# A nanobody against a MarR family regulator from Phenylobacterium

The site poses a problem of mixed chemistry: alanines, a glycine and exposed backbone offer little to grip, while the larger hydrophobic side chains lie among acids and arginines. A binder must cover the nonpolar surface without stranding polar groups. The target is a MarR family winged helix-turn-helix transcriptional regulator from an unclassified Phenylobacterium, and the binder is a 119-residue nanobody. All structures and outcomes here come from comparing computed models, not from measurement.

Target sequence: MSKPQHRIVMSSESLSKLIAATHRAHDALVSADDKLLSDIGLSHARARLLATLANEGVPRTVSQLARVLGVARQGVQRLADDLAAAGFIVFEENPGHARARLASLTEVGKRAHAEAEKRHHAWAERLSAGLSSTMLEIGDGLMTLLHRRAHSEDKS

Starting nanobody: QVQLQESGGGLVQAGGSLRLSCAASGSISSIGAMGWYRQAPGKLRELVAAILVSGYLMYADSVKGRFTISRDNAKNTVYLQMNSLKAEDTAVYYCNAIIKPRKDYYRYWGQGTQVTVSS

Numbering is sequential along each chain, with no antibody scheme applied. Mutations are always in the binder. Each trial modifies the baseline, the best design up to that point, and is judged against it.

## The F88 patch and the neighbouring strand

Trial 1 sets A50W, L52F and D104E against the baseline, and the predicted advantage goes to the baseline. In the starting binder, CDR2 residue A50 grazes target V108, L52 rests on target F88, and CDR3 residue D104 forms a salt bridge with target R101. The variant has no reliable pose. All three side chains grow, so crowding is plausible, but no single culprit can be identified.

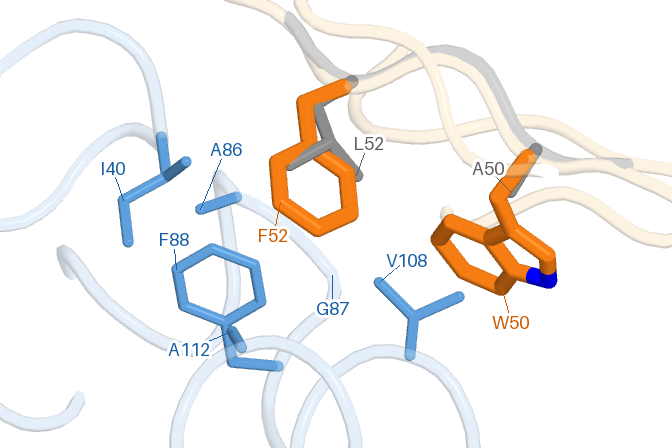
L52F and A50W laid onto the earlier pose near target F88 and V108, with old side chains gray, new ones orange and target residues blue. Dashes in these pictures mark polar contacts in a single prediction; the text follows the consensus of the predictions, so the two can differ.

In trial 2, the Y59F and Y106R pair seems, in the model, to help binding. CDR3 position 106 trades a hydrogen bond to target R101 for a salt bridge with target E93. In CDR2, Y59 scarcely reaches target R111, whereas F59 hydrogen-bonds to it through its backbone, suggesting a shift of the main chain. Either gain could contribute, and both mutations enter the baseline.

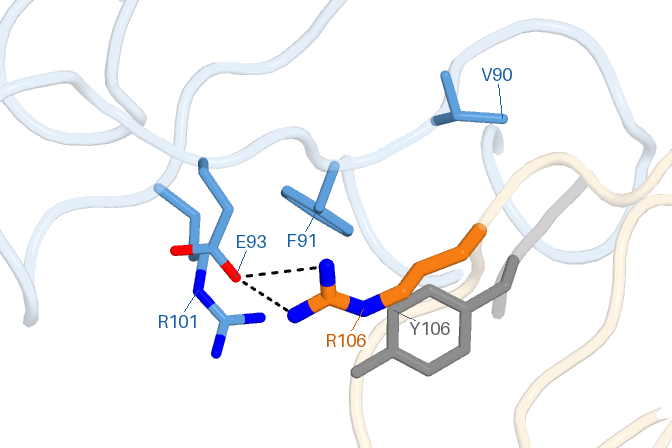
Y106R with target V90, F91, E93 and R101.

Due to L52V and I98L in trial 3, the predicted interaction is severely undermined. Binder L52 covers target F88 in the baseline, and I98 in CDR3 lies on target G87 and V90. The variant cannot be placed with confidence. Both substitutions preserve hydrophobicity, so shape is the likelier problem.

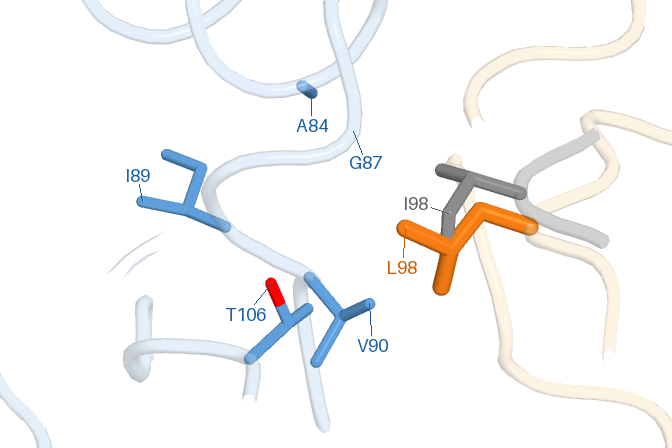
I98L with target A84, G87, V90 and T106.

For L52V with P101A, trial 4, the model expects binding to rise. The shorter V52 still reaches target F88. Binder position 101, in CDR3, makes no lasting contact as either residue, but binder R107 gains a salt bridge with target E92, perhaps because losing proline lets the loop resettle. Valine is evidently acceptable at 52, which casts suspicion on I98L in trial 3. Both mutations are kept.

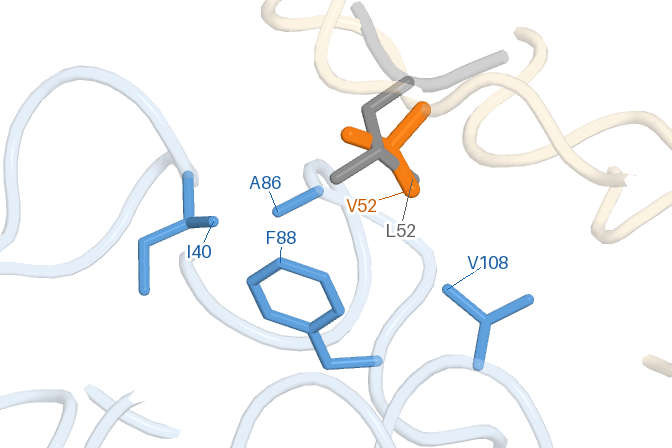
L52V with target I40, A86, F88 and V108.

Compared with the baseline, the trial 5 binder carrying V52A and R106G shows a predicted loss of affinity. A52 contacts target A86 instead of F88. G106 gives up the bridge to target E93 and only brushes target V90 and F91. Binder S54 also loses its hydrogen bond to the target D39 backbone, and binder R107 its bridge to target E92. Trimming both side chains appears to loosen both loops.

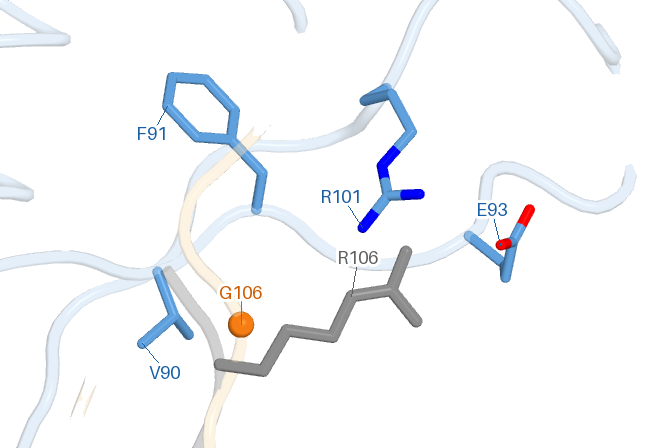
R106G with target V90, F91, E93 and R101.

## The alanine surface and the charges facing CDR3

Trial 6 weighs S54Y and Y105S against the baseline, which holds a large predicted advantage. In CDR2, S54 normally bonds to the target D39 backbone. In CDR3, Y105 covers target A84 and A85 and pairs its backbone with that of target F91. No dependable pose emerges. A ring may not fit at 54, and serine would leave the alanines largely uncovered.

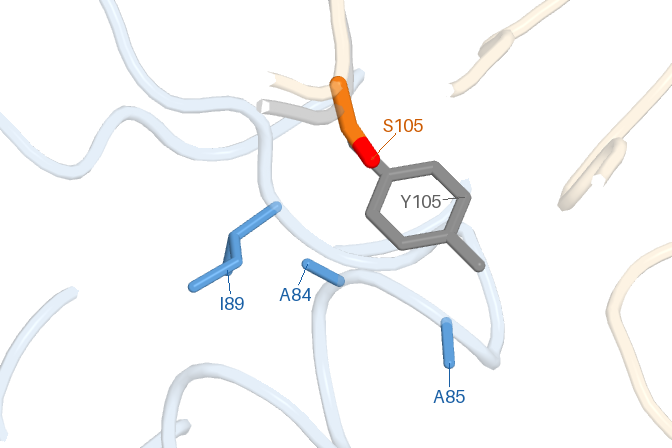
Y105S laid onto the earlier pose beside target A84, A85 and I89.

The G32L and R107L combination of trial 7 seems to hurt predicted binding badly. G32, in CDR1, sits just within reach of target A85. Binder R107 lies against target V90, bridges to target E92 and hydrogen-bonds to the target L105 backbone. The model finds no convincing pose. Leucine cannot make those polar bonds and may be too bulky at 32, but the effects are not separated.

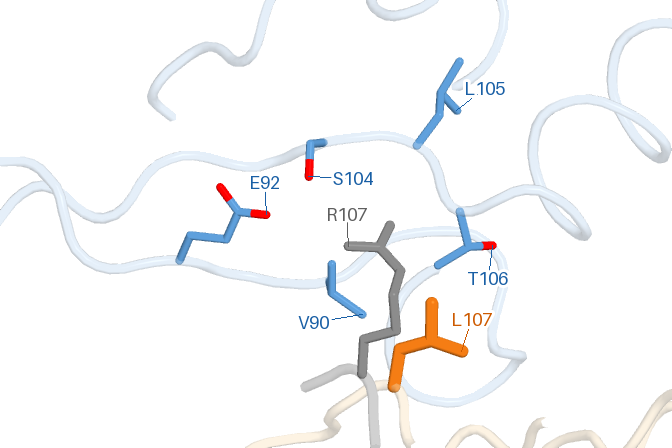
R107L with target V90, E92 and L105.

With A101E and R106F in trial 8, the modelled interaction is greatly weakened. Binder position 101 remains out of steady contact. F106 loses the arginine's bridge to target E93 and finds no stable replacement, while the bridge from binder R107 to target E92 also disappears. CDR3 thus loses its pairing with both acids, a likely contributor.

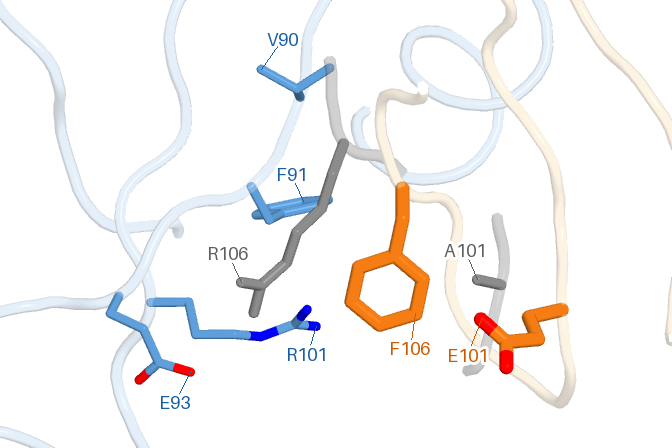
R106F and A101E with target V90, F91, E93 and R101.

For trial 9, comprising V53I, M58L and R106F, the model expects binding to fall. Here F106 does settle against target F91, E92, E93 and R101, though without a salt bridge. In CDR2, position 53 slips off target A86, and L58 reaches target E107 while losing target A112.

Binder Y37 gains a hydrogen bond to target E107 and binder Y56 meets target V108, but binder L47, V52 and S54 lose target R111, F88 and D39, respectively. The new contacts apparently do not repay the old.

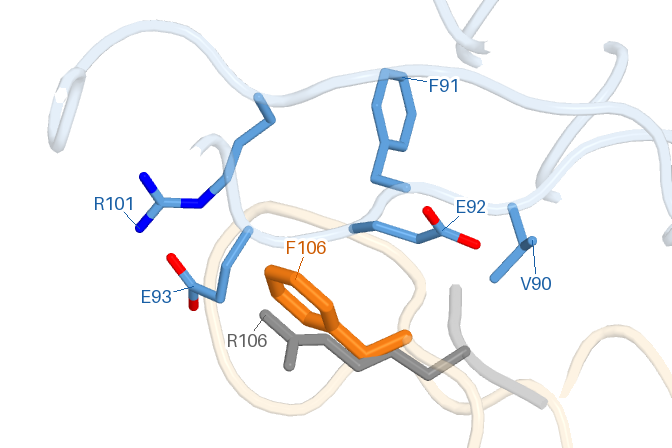
R106F with target F91, E92, E93 and R101.

## The D39 rim and the R111 helix

Relative to the baseline, the trial 10 binder with Y56H, F59I and D104G shows a steep drop in predicted affinity. In the baseline, Y56 of CDR2 lies across target D39 and I40, the F59 backbone bonds to target R111, and D104 both touches target F91 and bridges to target R101. With three contact points altered and no trustworthy pose, the loss cannot be apportioned.

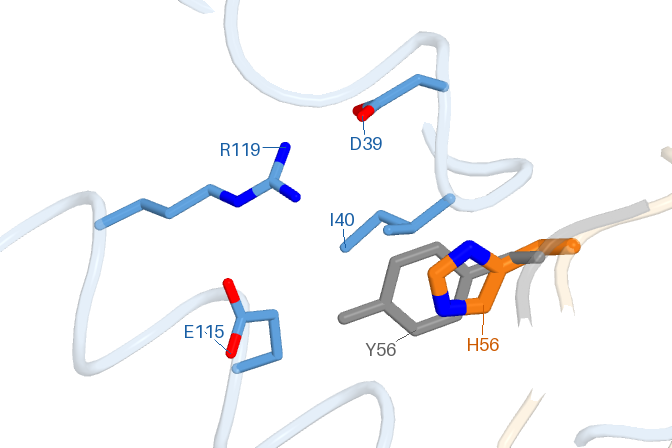
Y56H with target D39, I40, E115 and R119.

Trial 11 tests V53I and F59I against the baseline, and the prediction strongly favors the baseline. I53 again leaves target A86 and merely grazes A85, while I59 loses the bond to target R111. Binder V52 slides from target F88 to A86, and the links from binder S54 to target D39 and binder R107 to target E92 vanish. These conservative substitutions may displace CDR2 as a whole.

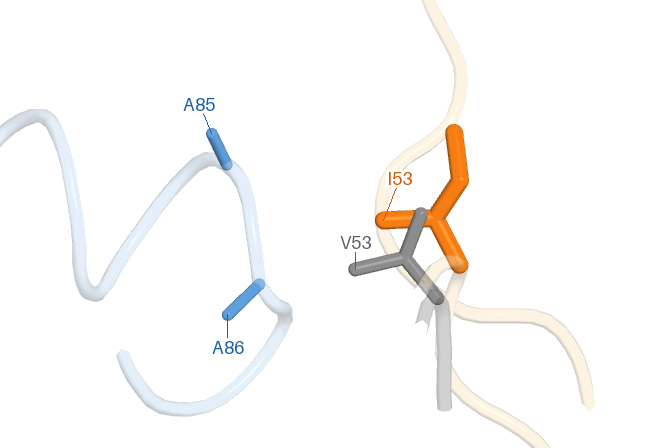
V53I with target A85 and A86.

In trial 12, Y56K with F59D appears to do substantial harm to computed binding. K56 touches target D39 and bonds to its backbone, but no longer covers target I40. D59 preserves the backbone bond to target R111, so that bond alone is insufficient. Binder V52, S54 and M58 lose target F88, D39 and A112, respectively. Neither new charge forms a salt bridge, and hydrophobic cover is sacrificed.

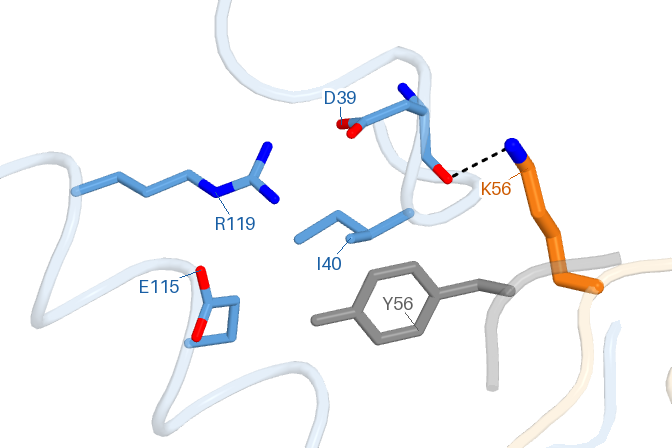
Y56K with target D39, I40, E115 and R119.

Owing to S54L, F59Y and Y105F in trial 13, the predicted interaction is undermined. L54 loses the bond to the target D39 backbone and hardly touches target G41. Y59 reverts to marginal contact with target R111. F105 still covers target A84 and A85 but lacks the backbone pairing with target F91, and binder R107 parts from target E92. The cost probably lies in these lost polar links.

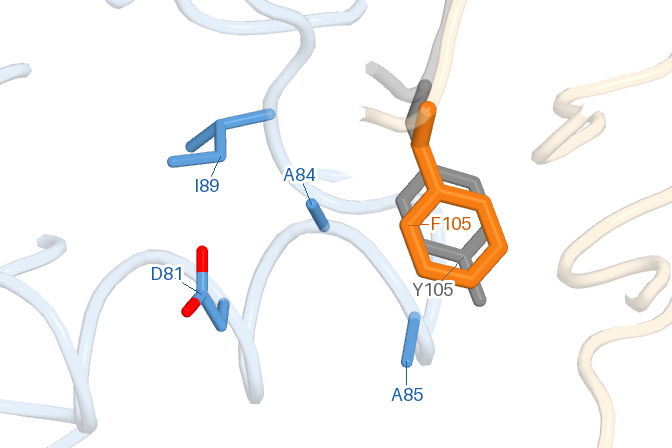
Y105F with target D81, A84, A85 and I89.

For Y56S and Y105F, trial 14, the model expects binding to fall sharply. It offers no credible pose to replace the contacts of binder Y56 with target D39 and I40, or of binder Y105 with target A84, A85 and F91. Since F105 permits a pose in trial 13, removal of the ring at 56 is the stronger suspect.

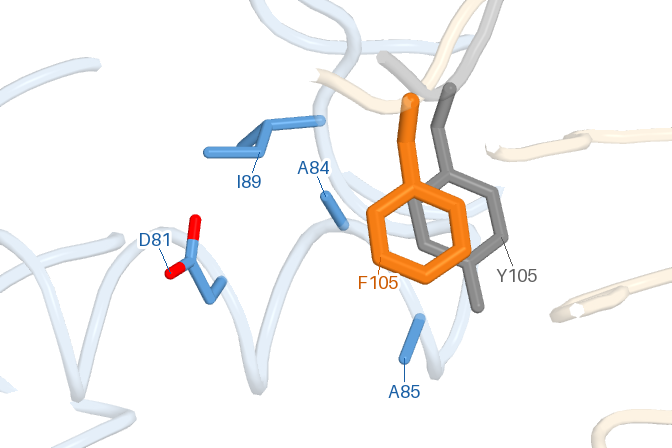
Y105F beside target D81, A84, A85 and I89.

In comparison to the baseline, the trial 15 binder bearing V53N, S54N and R102G shows a predicted gain in affinity. N54 retains serine's bond to the target D39 backbone. N53 touches target A85 and A86 only lightly, where valine rested on A86, and CDR3 position 102 has no steady contact before or after. Asparagine suits exposed backbone, but these contacts do not explain the gain. All three mutations are carried forward.

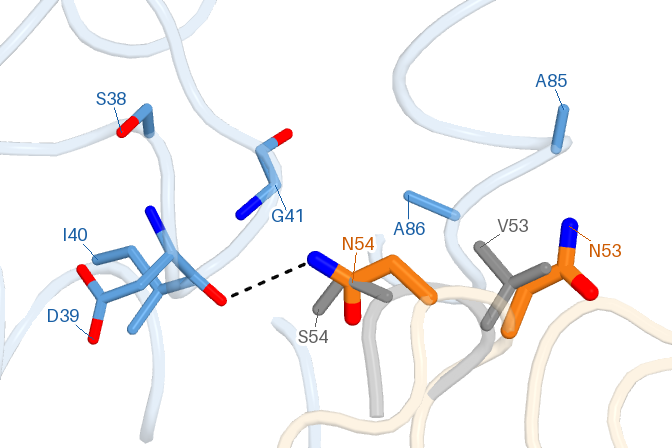
S54N and V53N with target D39, I40, A85 and A86.

## The G87 turn and the V90 strand

Trial 16 pits G32N, V52Y and Y105L against the baseline, whose predicted advantage is large. Binder G32 now skims target A84 through G87, V52 sits on target F88, and Y105 holds the target alanines and the F91 backbone. The variant's placement is unresolved. Added bulk at 32 and 52 could obstruct this close approach, while leucine lacks tyrosine's flat face.

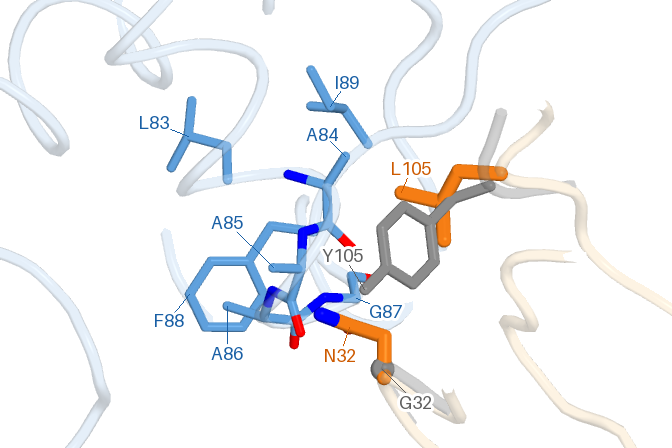
Y105L and G32N laid onto the earlier pose near target A84, A85, G87 and F88.

The I98A and R106P mutations of trial 17 seem, by prediction, to hurt considerably. Binder I98 spans target G87, V90 and T106, whereas R106 only brushes target V90 and F91 in this baseline's model. No well-defined pose results. Alanine would leave a gap at 98, and proline could distort the backbone next to binder Y105.

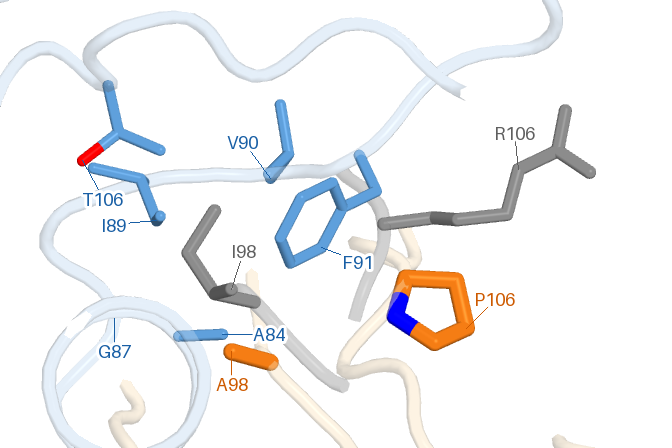
I98A and R106P with target G87, V90, F91 and T106.

Due to K103R and R107E in trial 18, the predicted interaction is reinforced. In CDR3, K103 has no steady partner, and R103 approaches the like charge of target R101. E107 barely meets target V90, surrendering the arginine's packing there, its bridge to target E92 and its bond to the target L105 backbone. These contacts do not account for the improvement, but they show that the E92 bridge is dispensable in this setting. Both mutations are retained.

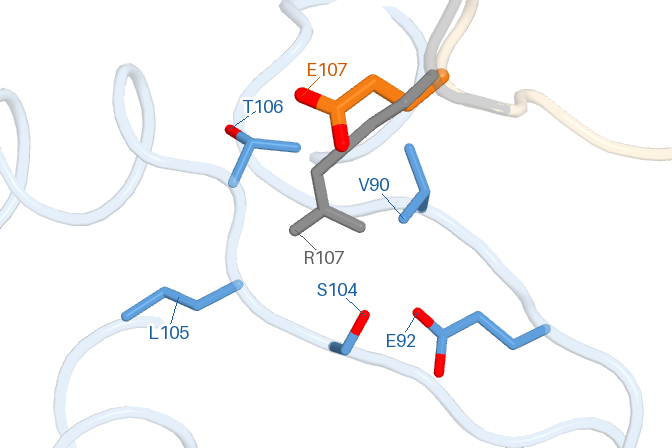
R107E with target V90, E92 and L105.

## The whole interface

The trial 18 variant is the best design overall, with a confidently modelled interface and predicted binding far better than at the start. It carries L52V, V53N, S54N, Y59F, P101A, R102G, K103R, Y106R and R107E.

Final nanobody: QVQLQESGGGLVQAGGSLRLSCAASGSISSIGAMGWYRQAPGKLRELVAAIVNNGYLMFADSVKGRFTISRDNAKNTVYLQMNSLKAEDTAVYYCNAIIKAGRDYREYWGQGTQVTVSS

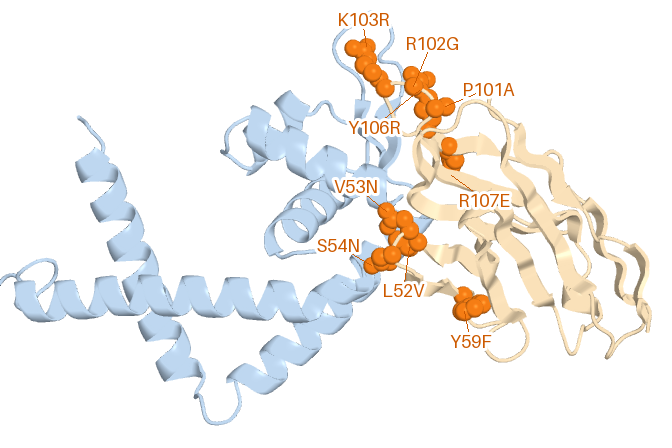
The final complex, with the target pale blue, the binder pale orange and side chains that differ from the start as orange spheres.

The predictions favor a closely fitted hydrophobic centre, although no mutation is tested alone. On the binder, that means a medium aliphatic residue at 52 against target A86 and F88, isoleucine at 98 over target G87, V90 and T106, and methionine at 58 along target V108, R111 and A112. Binder tyrosines at 56 and 105 cover target D39 and I40, and A84 and A85, respectively. Framework Y37 and L47 rest against target E107.

Around this centre, the models favor compact polar side chains that meet backbone: binder N53 bonds to target A85 in the final complex, and N54 to target D39. Binder Y105 pairs backbone to backbone with target F91, while binder D104 and R106 form salt bridges with target R101 and E93. Phenylalanine is the preferred residue among those tried at 59, though it is not a main contact in the final model.

The predictions argue against bulk at binder positions 32 and 50, aromatic rings at 52, large hydrophobic residues at 54, and replacement of Y56, I98 or Y105, even by similar residues. They also discourage adding a charge merely because an opposite one lies nearby, especially at the expense of hydrophobic cover.